A phenylalanine on a helix is the landmark of this site, with a short strand running nearby. The target is a response regulatory domain-containing protein from Bacteroidota, possibly just one domain of it, and the binder is a nanobody, numbered sequentially along its chain.

Target: MNARKKILVVDDNSIHLFLIQSILLDKNYDVTVADHPQKAVELVKQNEYHLIILDIMMPDMDGFQFLDFKNTLELNKNTPVIIVSAKTDSWSIKSAFDKGASDYITKPIENEIVVRKVRDILRKH

Starting binder: QVQLVESGGGLVQAGGSLRLSCTASGYTGSINVMAWYRQAPGKERELVAAIFNDGQTNYADSVKGRFTISRDNTKNTVSLQMDSLKPEDTAVYYCNALIVYPRTGRAGSFWGQGTQVTVSS

Predicted complex (target, then binder):
Amino acid sequence: MNARKKILVVDDNSIHLFLIQSILLDKNYDVTVADHPQKAVELVKQNEYHLIILDIMMPDMDGFQFLDFKNTLELNKNTPVIIVSAKTDSWSIKSAFDKGASDYITKPIENEIVVRKVRDILRKH
Amino acid sequence: QVQLVESGGGLVQAGGSLRLSCTASGYTGSINVMAWYRQAPGKERELVAAIFNDGQTNYADSVKGRFTISRDNTKNTVSLQMDSLKPEDTAVYYCNALIVYPRTGRAGSFWGQGTQVTVSS
Repeated sequence: MNARKKILVVDDNSIHLFLIQSILLDKNYDVTVADHPQKAVELVKQNEYHLIILDIMMPDMDGFQFLDFKNTLELNKNTPVIIVSAKTDSWSIKSAFDKGASDYITKPIENEIVVRKVRDILRKH
Repeated sequence: QVQLVESGGGLVQAGGSLRLSCTASGYTGSINVMAWYRQAPGKERELVAAIFNDGQTNYADSVKGRFTISRDNTKNTVSLQMDSLKPEDTAVYYCNALIVYPRTGRAGSFWGQGTQVTVSS
């Protein structure tokens, strides 16, 4: 039996965290959550993840600032990131990919989309 | 071992009320969210209501205004008051707890065995 894939979920919205956690735990992933940016920074400095799911609209730290920080770390610089955002315009989506996101999920959070995108990313890595 | 024990299911006439209860025991972390899900035969399990440590609640649109989730942290008990019941509410109702371990942030999900709710027309 292989070890479960480790996923870090970063979002300051408790309802979004609950929904994503529940979807991923139902699929038997190893889920860690950070509900504020400082916790996420501590976790990525100390632990290697297979995937990070990141809300870019946190009040204390722009999610792109977190992504830039992660990319400086040897431990997680190659870890894929899925951005979660309410923004659907092509500029916002392109900007996320230009800044190193591996994929993008628009709100509202839907079970089938989360499951598919997570599975597809983890298969490539 | 984490255990969730549900009670309060049964048969009720449309327009009636039931109160479900779930008590959690055997855990070592903190319970971040307690929730009720339901599953009708041949359908996927769906979230009905959730309550967070800070008292914030979330409800499925189909039950807003009719169901109320509440939590007693002293007894580690979550309750679902179900009013104005409809035949469409017929399902097995499951209690769920999400536990986040504070030092590591790791999350676990634990389920009760379910309680049947049947609403006759």

That phenylalanine is target F18, and binder V33, A35, L47, A50, F52 and L98 gather around it. The binder's CDR3 loop makes backbone hydrogen bonds with target V31 and V33, while binder R45 and R106 form salt bridges with target D26 and D30, respectively. All structures and binding outcomes here are computed, with no experiment behind them. Each variant is built on the current lead and compared with it.

## Proline at 100

Is binding to the target lower or higher after V100P?

Prediction: Lower. Binder V100, in CDR3, packs against target V33, and with proline the variant has no reliable pose. Proline restricts the backbone and removes an amide hydrogen, which may disturb the loop. The starting design remains the lead.

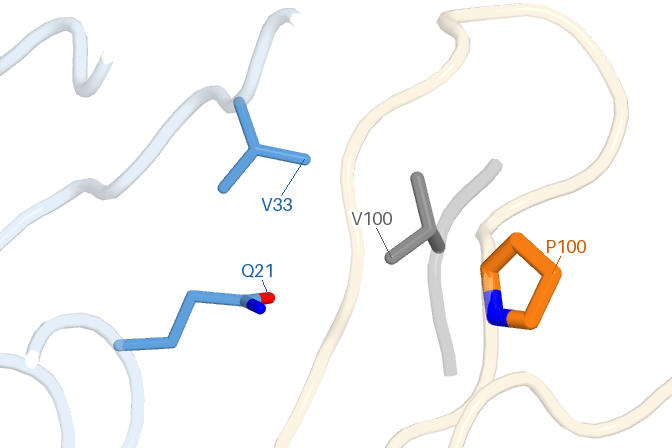
V100P near target Q21 and V33, laid onto the earlier pose, with the old side chain gray, the new one orange and target residues blue. Only one of the repeated predictions is pictured each time, with dashes for its possible hydrogen bonds; the text counts only contacts that most of the models share.

## Threonine at 33

Does V33T leave binding intact?

Prediction: No, it impairs binding. Binder V33, in CDR1, lies against target F18, and the variant cannot be placed with confidence. Threonine trades a methyl for a hydroxyl, probably a poorer neighbor for that ring. Valine stays.

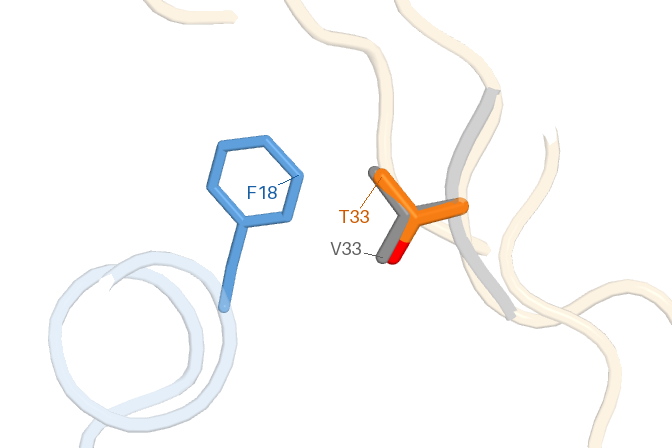
V33T beside target F18, laid onto the earlier pose.

## Positions 98 and 102

Is L98F with P102G a gain-of-affinity pair?

Prediction: No, it reduces affinity. In CDR3, L98 packs on target F18 and Q21, while P102 only grazes target K39. The variant's pose is uncertain. A larger ring could crowd the interface, or glycine could slacken the loop, but we cannot separate the two. Both are dropped.

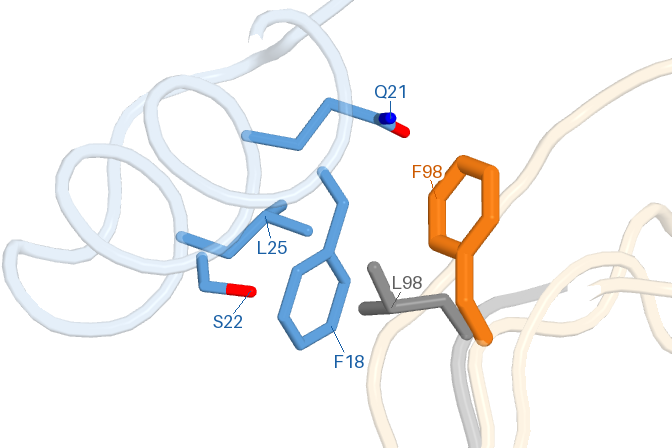
L98F among target F18, Q21, S22 and L25, laid onto the earlier pose.

## Tyrosine at 104

Quick check on T104Y: gain, loss, or wash?

Prediction: Loss. T104, in CDR3, just brushes target T32 and L43, yet the tyrosine variant finds no convincing pose. Such faint contacts do not explain the result. The lead is unchanged.

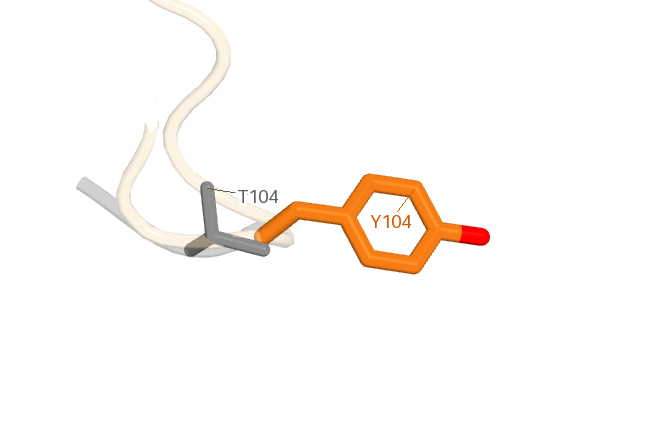
T104Y laid onto the earlier pose, with no target residue near enough to draw.

## Positions 52 and 56

If the F52N, Q56L variant were made, would it lose grip on the target?

Prediction: Yes, its grip would loosen. In CDR2, F52 covers target S14, I15 and F18, while Q56 skims S14. No dependable pose emerges. Losing the aromatic ring is a plausible cause, though the pairing leaves that open. Neither is kept.

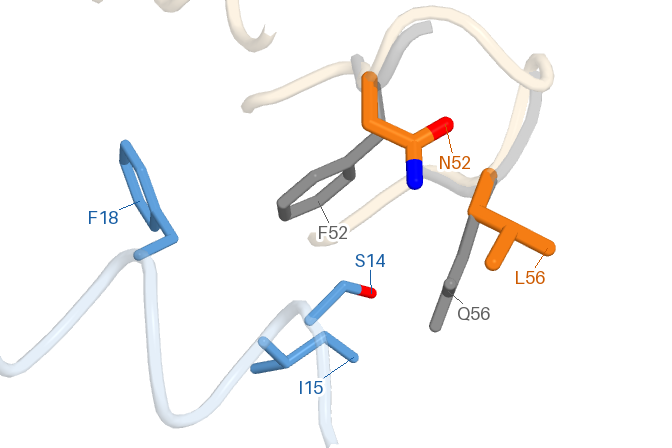
F52N and Q56L near target S14, I15 and F18, laid onto the earlier pose.

## Glutamate at 108

Is binding lower or higher after G108E?

Prediction: Much higher. This CDR3 position hardly meets target L25, as either glycine or glutamate, but neighboring binder A107 now packs on target V31. Replacing a flexible glycine may steady the loop against the strand; glutamate's own contacts do not account for the gain. This variant becomes the current lead.

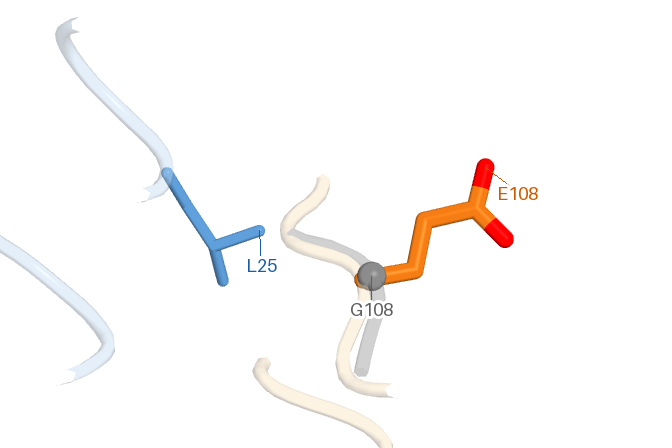
G108E beside target L25.

## Positions 56 and 109

Does Q56E with S109Y leave binding intact?

Prediction: No, it impairs binding severely. In the current lead, Q56 hydrogen-bonds to target S14 and packs on I15; glutamate keeps only the hydrogen bond. In CDR3, S109 rests on target L25, and tyrosine adds packing and hydrogen bonds with target D26. The added contacts do not rescue the pair, and we cannot yet divide the blame. Both are discarded.

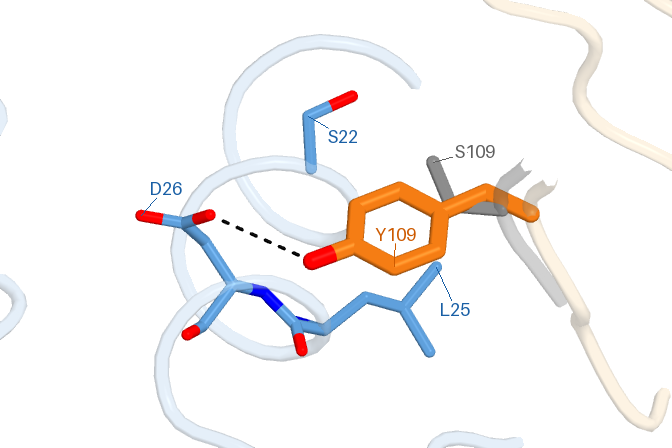
S109Y near target S22, L25 and D26.

## Positions 105 and 107

Is G105L with A107S a gain-of-affinity pair?

Prediction: Yes, affinity improves. Both CDR3 positions retain their backbone hydrogen bonds, 105 to target V33 and 107 to target V31. Leucine adds packing on target K39, whose long side chain offers a nonpolar surface. Serine keeps the packing on V31, reaches target L25 and hydrogen-bonds to target Q21. Binder R103 loses a backbone hydrogen bond to K39, apparently an affordable price. Neither substitution earns sole credit, and both join the lead.

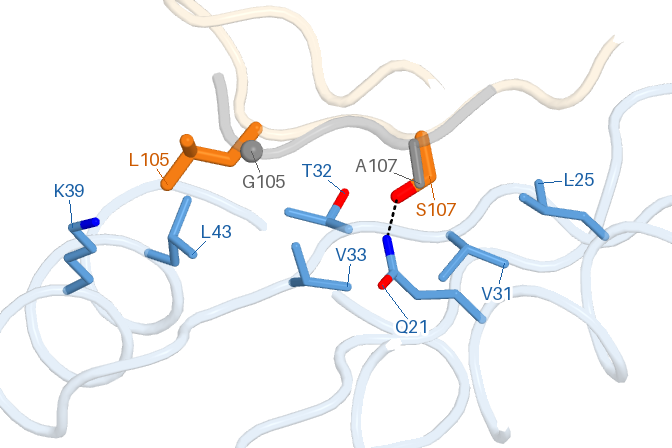
G105L and A107S among target Q21, L25, V31, V33 and K39.

## Leucine at 56

Gain, loss, or wash for Q56L alone?

Prediction: Loss. Leucine still packs on target I15 but cannot make glutamine's hydrogen bond to target S14. Glutamine seems to suit this spot because it serves both a polar and a nonpolar neighbor, so it stays.

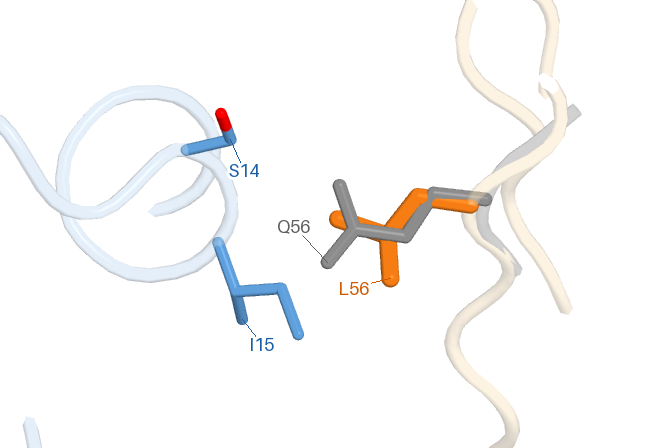
Q56L beside target S14 and I15.

## Arginine at 107

Would the S107R variant lose grip on the target?

Prediction: Yes, its grip would loosen greatly. Serine sits among target Q21, L25 and V31, and with arginine there is no trustworthy pose. A long, charged side chain probably cannot fit where the binder's backbone runs so close to the target. Serine is retained.

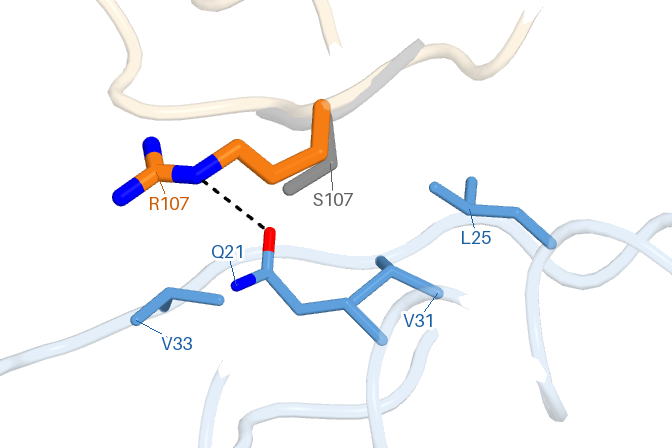
S107R near target Q21, L25, V31 and V33.

## Tyrosine at 52

Is binding lower or higher after F52Y?

Prediction: Much lower. Tyrosine packs on target S14, I15 and F18 just as phenylalanine does, so the contacts offer no explanation. Perhaps the extra hydroxyl is crowded or lacks a partner. The lead keeps F52.

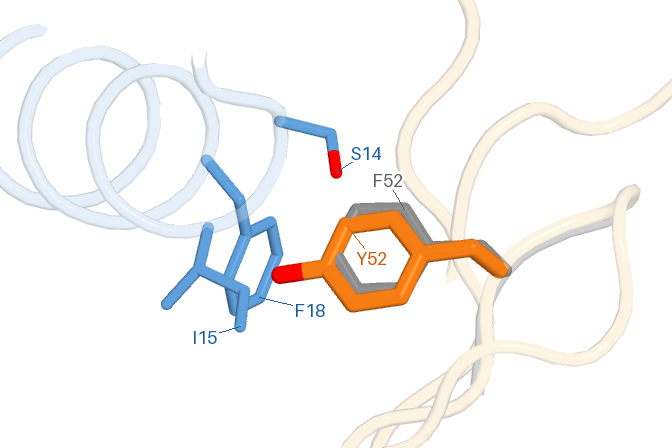
F52Y against target S14, I15 and F18.

## Tyrosine at 58

Does N58Y leave binding intact?

Prediction: Yes, and it improves it. This CDR2 position packs on target I15 before and after. A broad aromatic ring likely covers the isoleucine better than a small polar amide does. N58Y is carried forward.

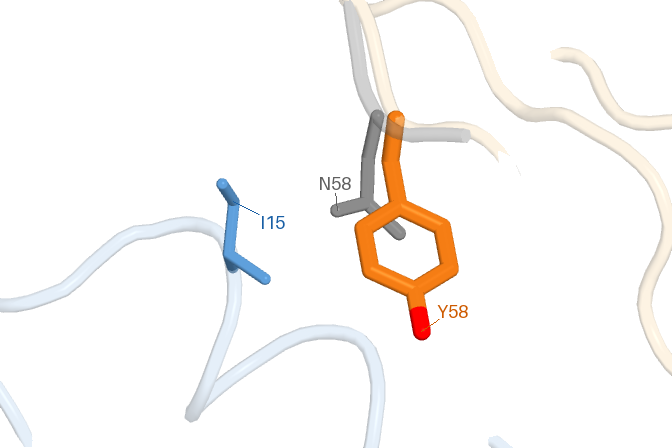
N58Y beside target I15.

## Tyrosine at 107

Is S107Y a gain-of-affinity substitution?

Prediction: No, it reduces affinity sharply. The binder adopts a different pose, with tyrosine on target L19 and serine's contacts with target Q21, L25 and V31 gone. Together with arginine, this suggests room for only a small side chain. The variant is set aside.

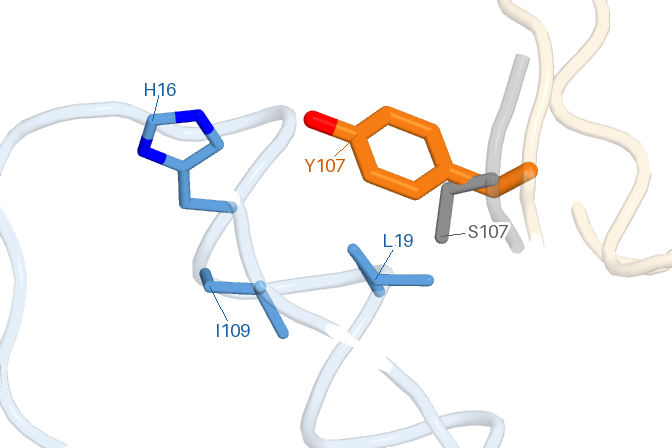
S107Y near target H16, L19 and I109, with the old binder laid onto the new pose.

## Glutamine at 52

Is F52Q a gain, a loss, or a wash?

Prediction: A large loss. Glutamine hydrogen-bonds to target S14 but gives up the ring's packing on S14, I15 and F18. Every replacement tried here is more polar than phenylalanine, which points to a preference for a purely nonpolar ring. F52 stays.

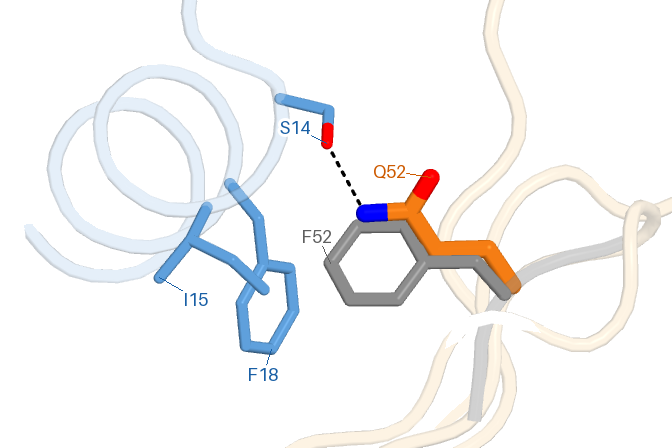
F52Q near target S14, I15 and F18.

## Positions 33 and 104

If the V33T, T104S variant were made, would it lose grip?

Prediction: Yes, its grip would loosen. Binder T33 packs on target F18 as valine does, and S104 remains at the fringe of target T32 and L43. The earlier loss with V33T alone makes it the likelier cause, although T104S is never tested separately. Neither is adopted.

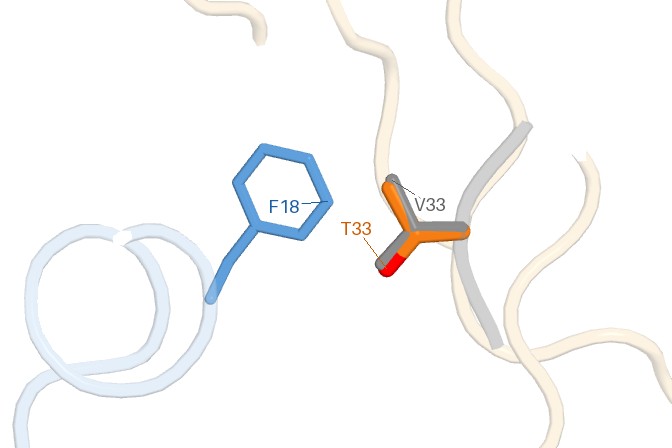
V33T against target F18.

## Leucine at 33

Is binding lower or higher after V33L?

Prediction: Much lower. Leucine still meets target F18, and binder Y37 even gains a hydrogen bond to target S22, so the contacts alone do not explain the drop. Threonine changes polarity and leucine changes size and shape; the position seems to need both valine's compactness and its nonpolar surface. Valine remains.

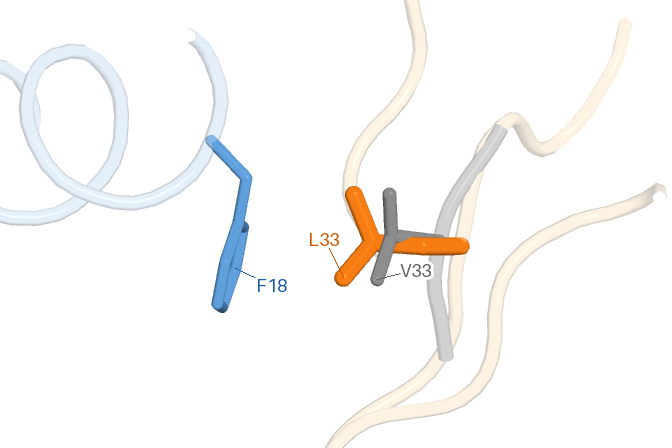
V33L against target F18.

## Glycine at 100

Does V100G leave binding intact?

Prediction: No, it impairs binding badly. Glycine loses valine's packing on target V33 and makes no lasting contact, while binder S107 stops packing on target L25 and V31. Taken with proline, this suggests that valine supports the loop as well as touching the target. The lead stands.

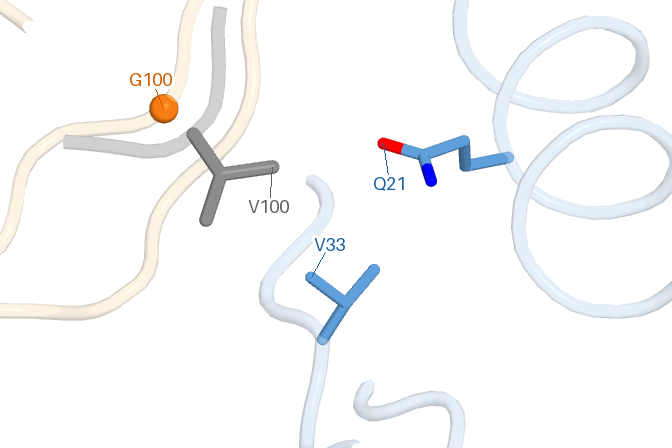
V100G near target Q21 and V33.

## Tyrosine at 109

Is S109Y alone a gain-of-affinity substitution?

Prediction: No, it greatly reduces affinity. Serine simply packs on target L25, whereas tyrosine packs on L25 and D26 and hydrogen-bonds to both backbones and to D26's side chain. These contacts do not explain the loss, though bulk might strain the fit. S109Y could thus account for the earlier result with Q56E, without clearing Q56E. Serine stays.

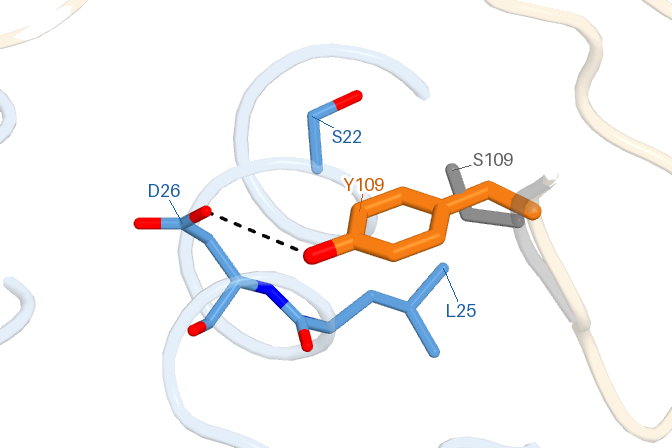
S109Y beside target S22, L25 and D26.

## What the target asks of a binder

The best design carries N58Y, G105L, A107S and G108E. It has a confidently modelled interface and is predicted to bind far better than the start.

Final binder: QVQLVESGGGLVQAGGSLRLSCTASGYTGSINVMAWYRQAPGKERELVAAIFNDGQTYYADSVKGRFTISRDNTKNTVSLQMDSLKPEDTAVYYCNALIVYPRTLRSESFWGQGTQVTVSS

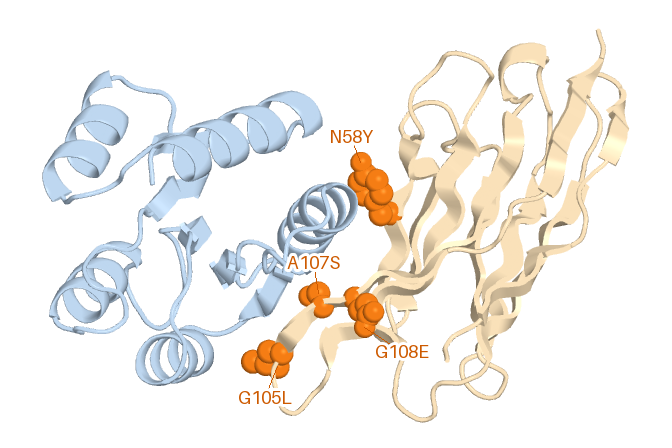
The whole final complex, with the target pale blue, the binder pale orange and side chains that differ from the start as orange spheres.

Around target F18, the predictions favor a close nonpolar fit from binder V33, F52 and L98, alongside the untested L47 and A50. At target S14 and I15, they favor binder Q56 for combined hydrogen bonding and packing, and an aromatic ring at 58.

Along the target strand, they favor a CDR3 that keeps its backbone hydrogen bonds to V31 and V33, with valine at 100, leucine at 105 together with a small serine at 107, and glutamate over glycine at 108. The salt bridges from binder R45 and R106 persist, though no variant tests their worth.

The predictions argue against more polar residues at binder 33 and 52, leucine at 33 or 56, proline or glycine at 100, and bulky side chains at 104, 107 and 109. Extra hydrogen bonds alone do not ensure better predicted binding here; the favored side chains appear to be those that preserve the packing around target F18 and the loop's fit along the strand.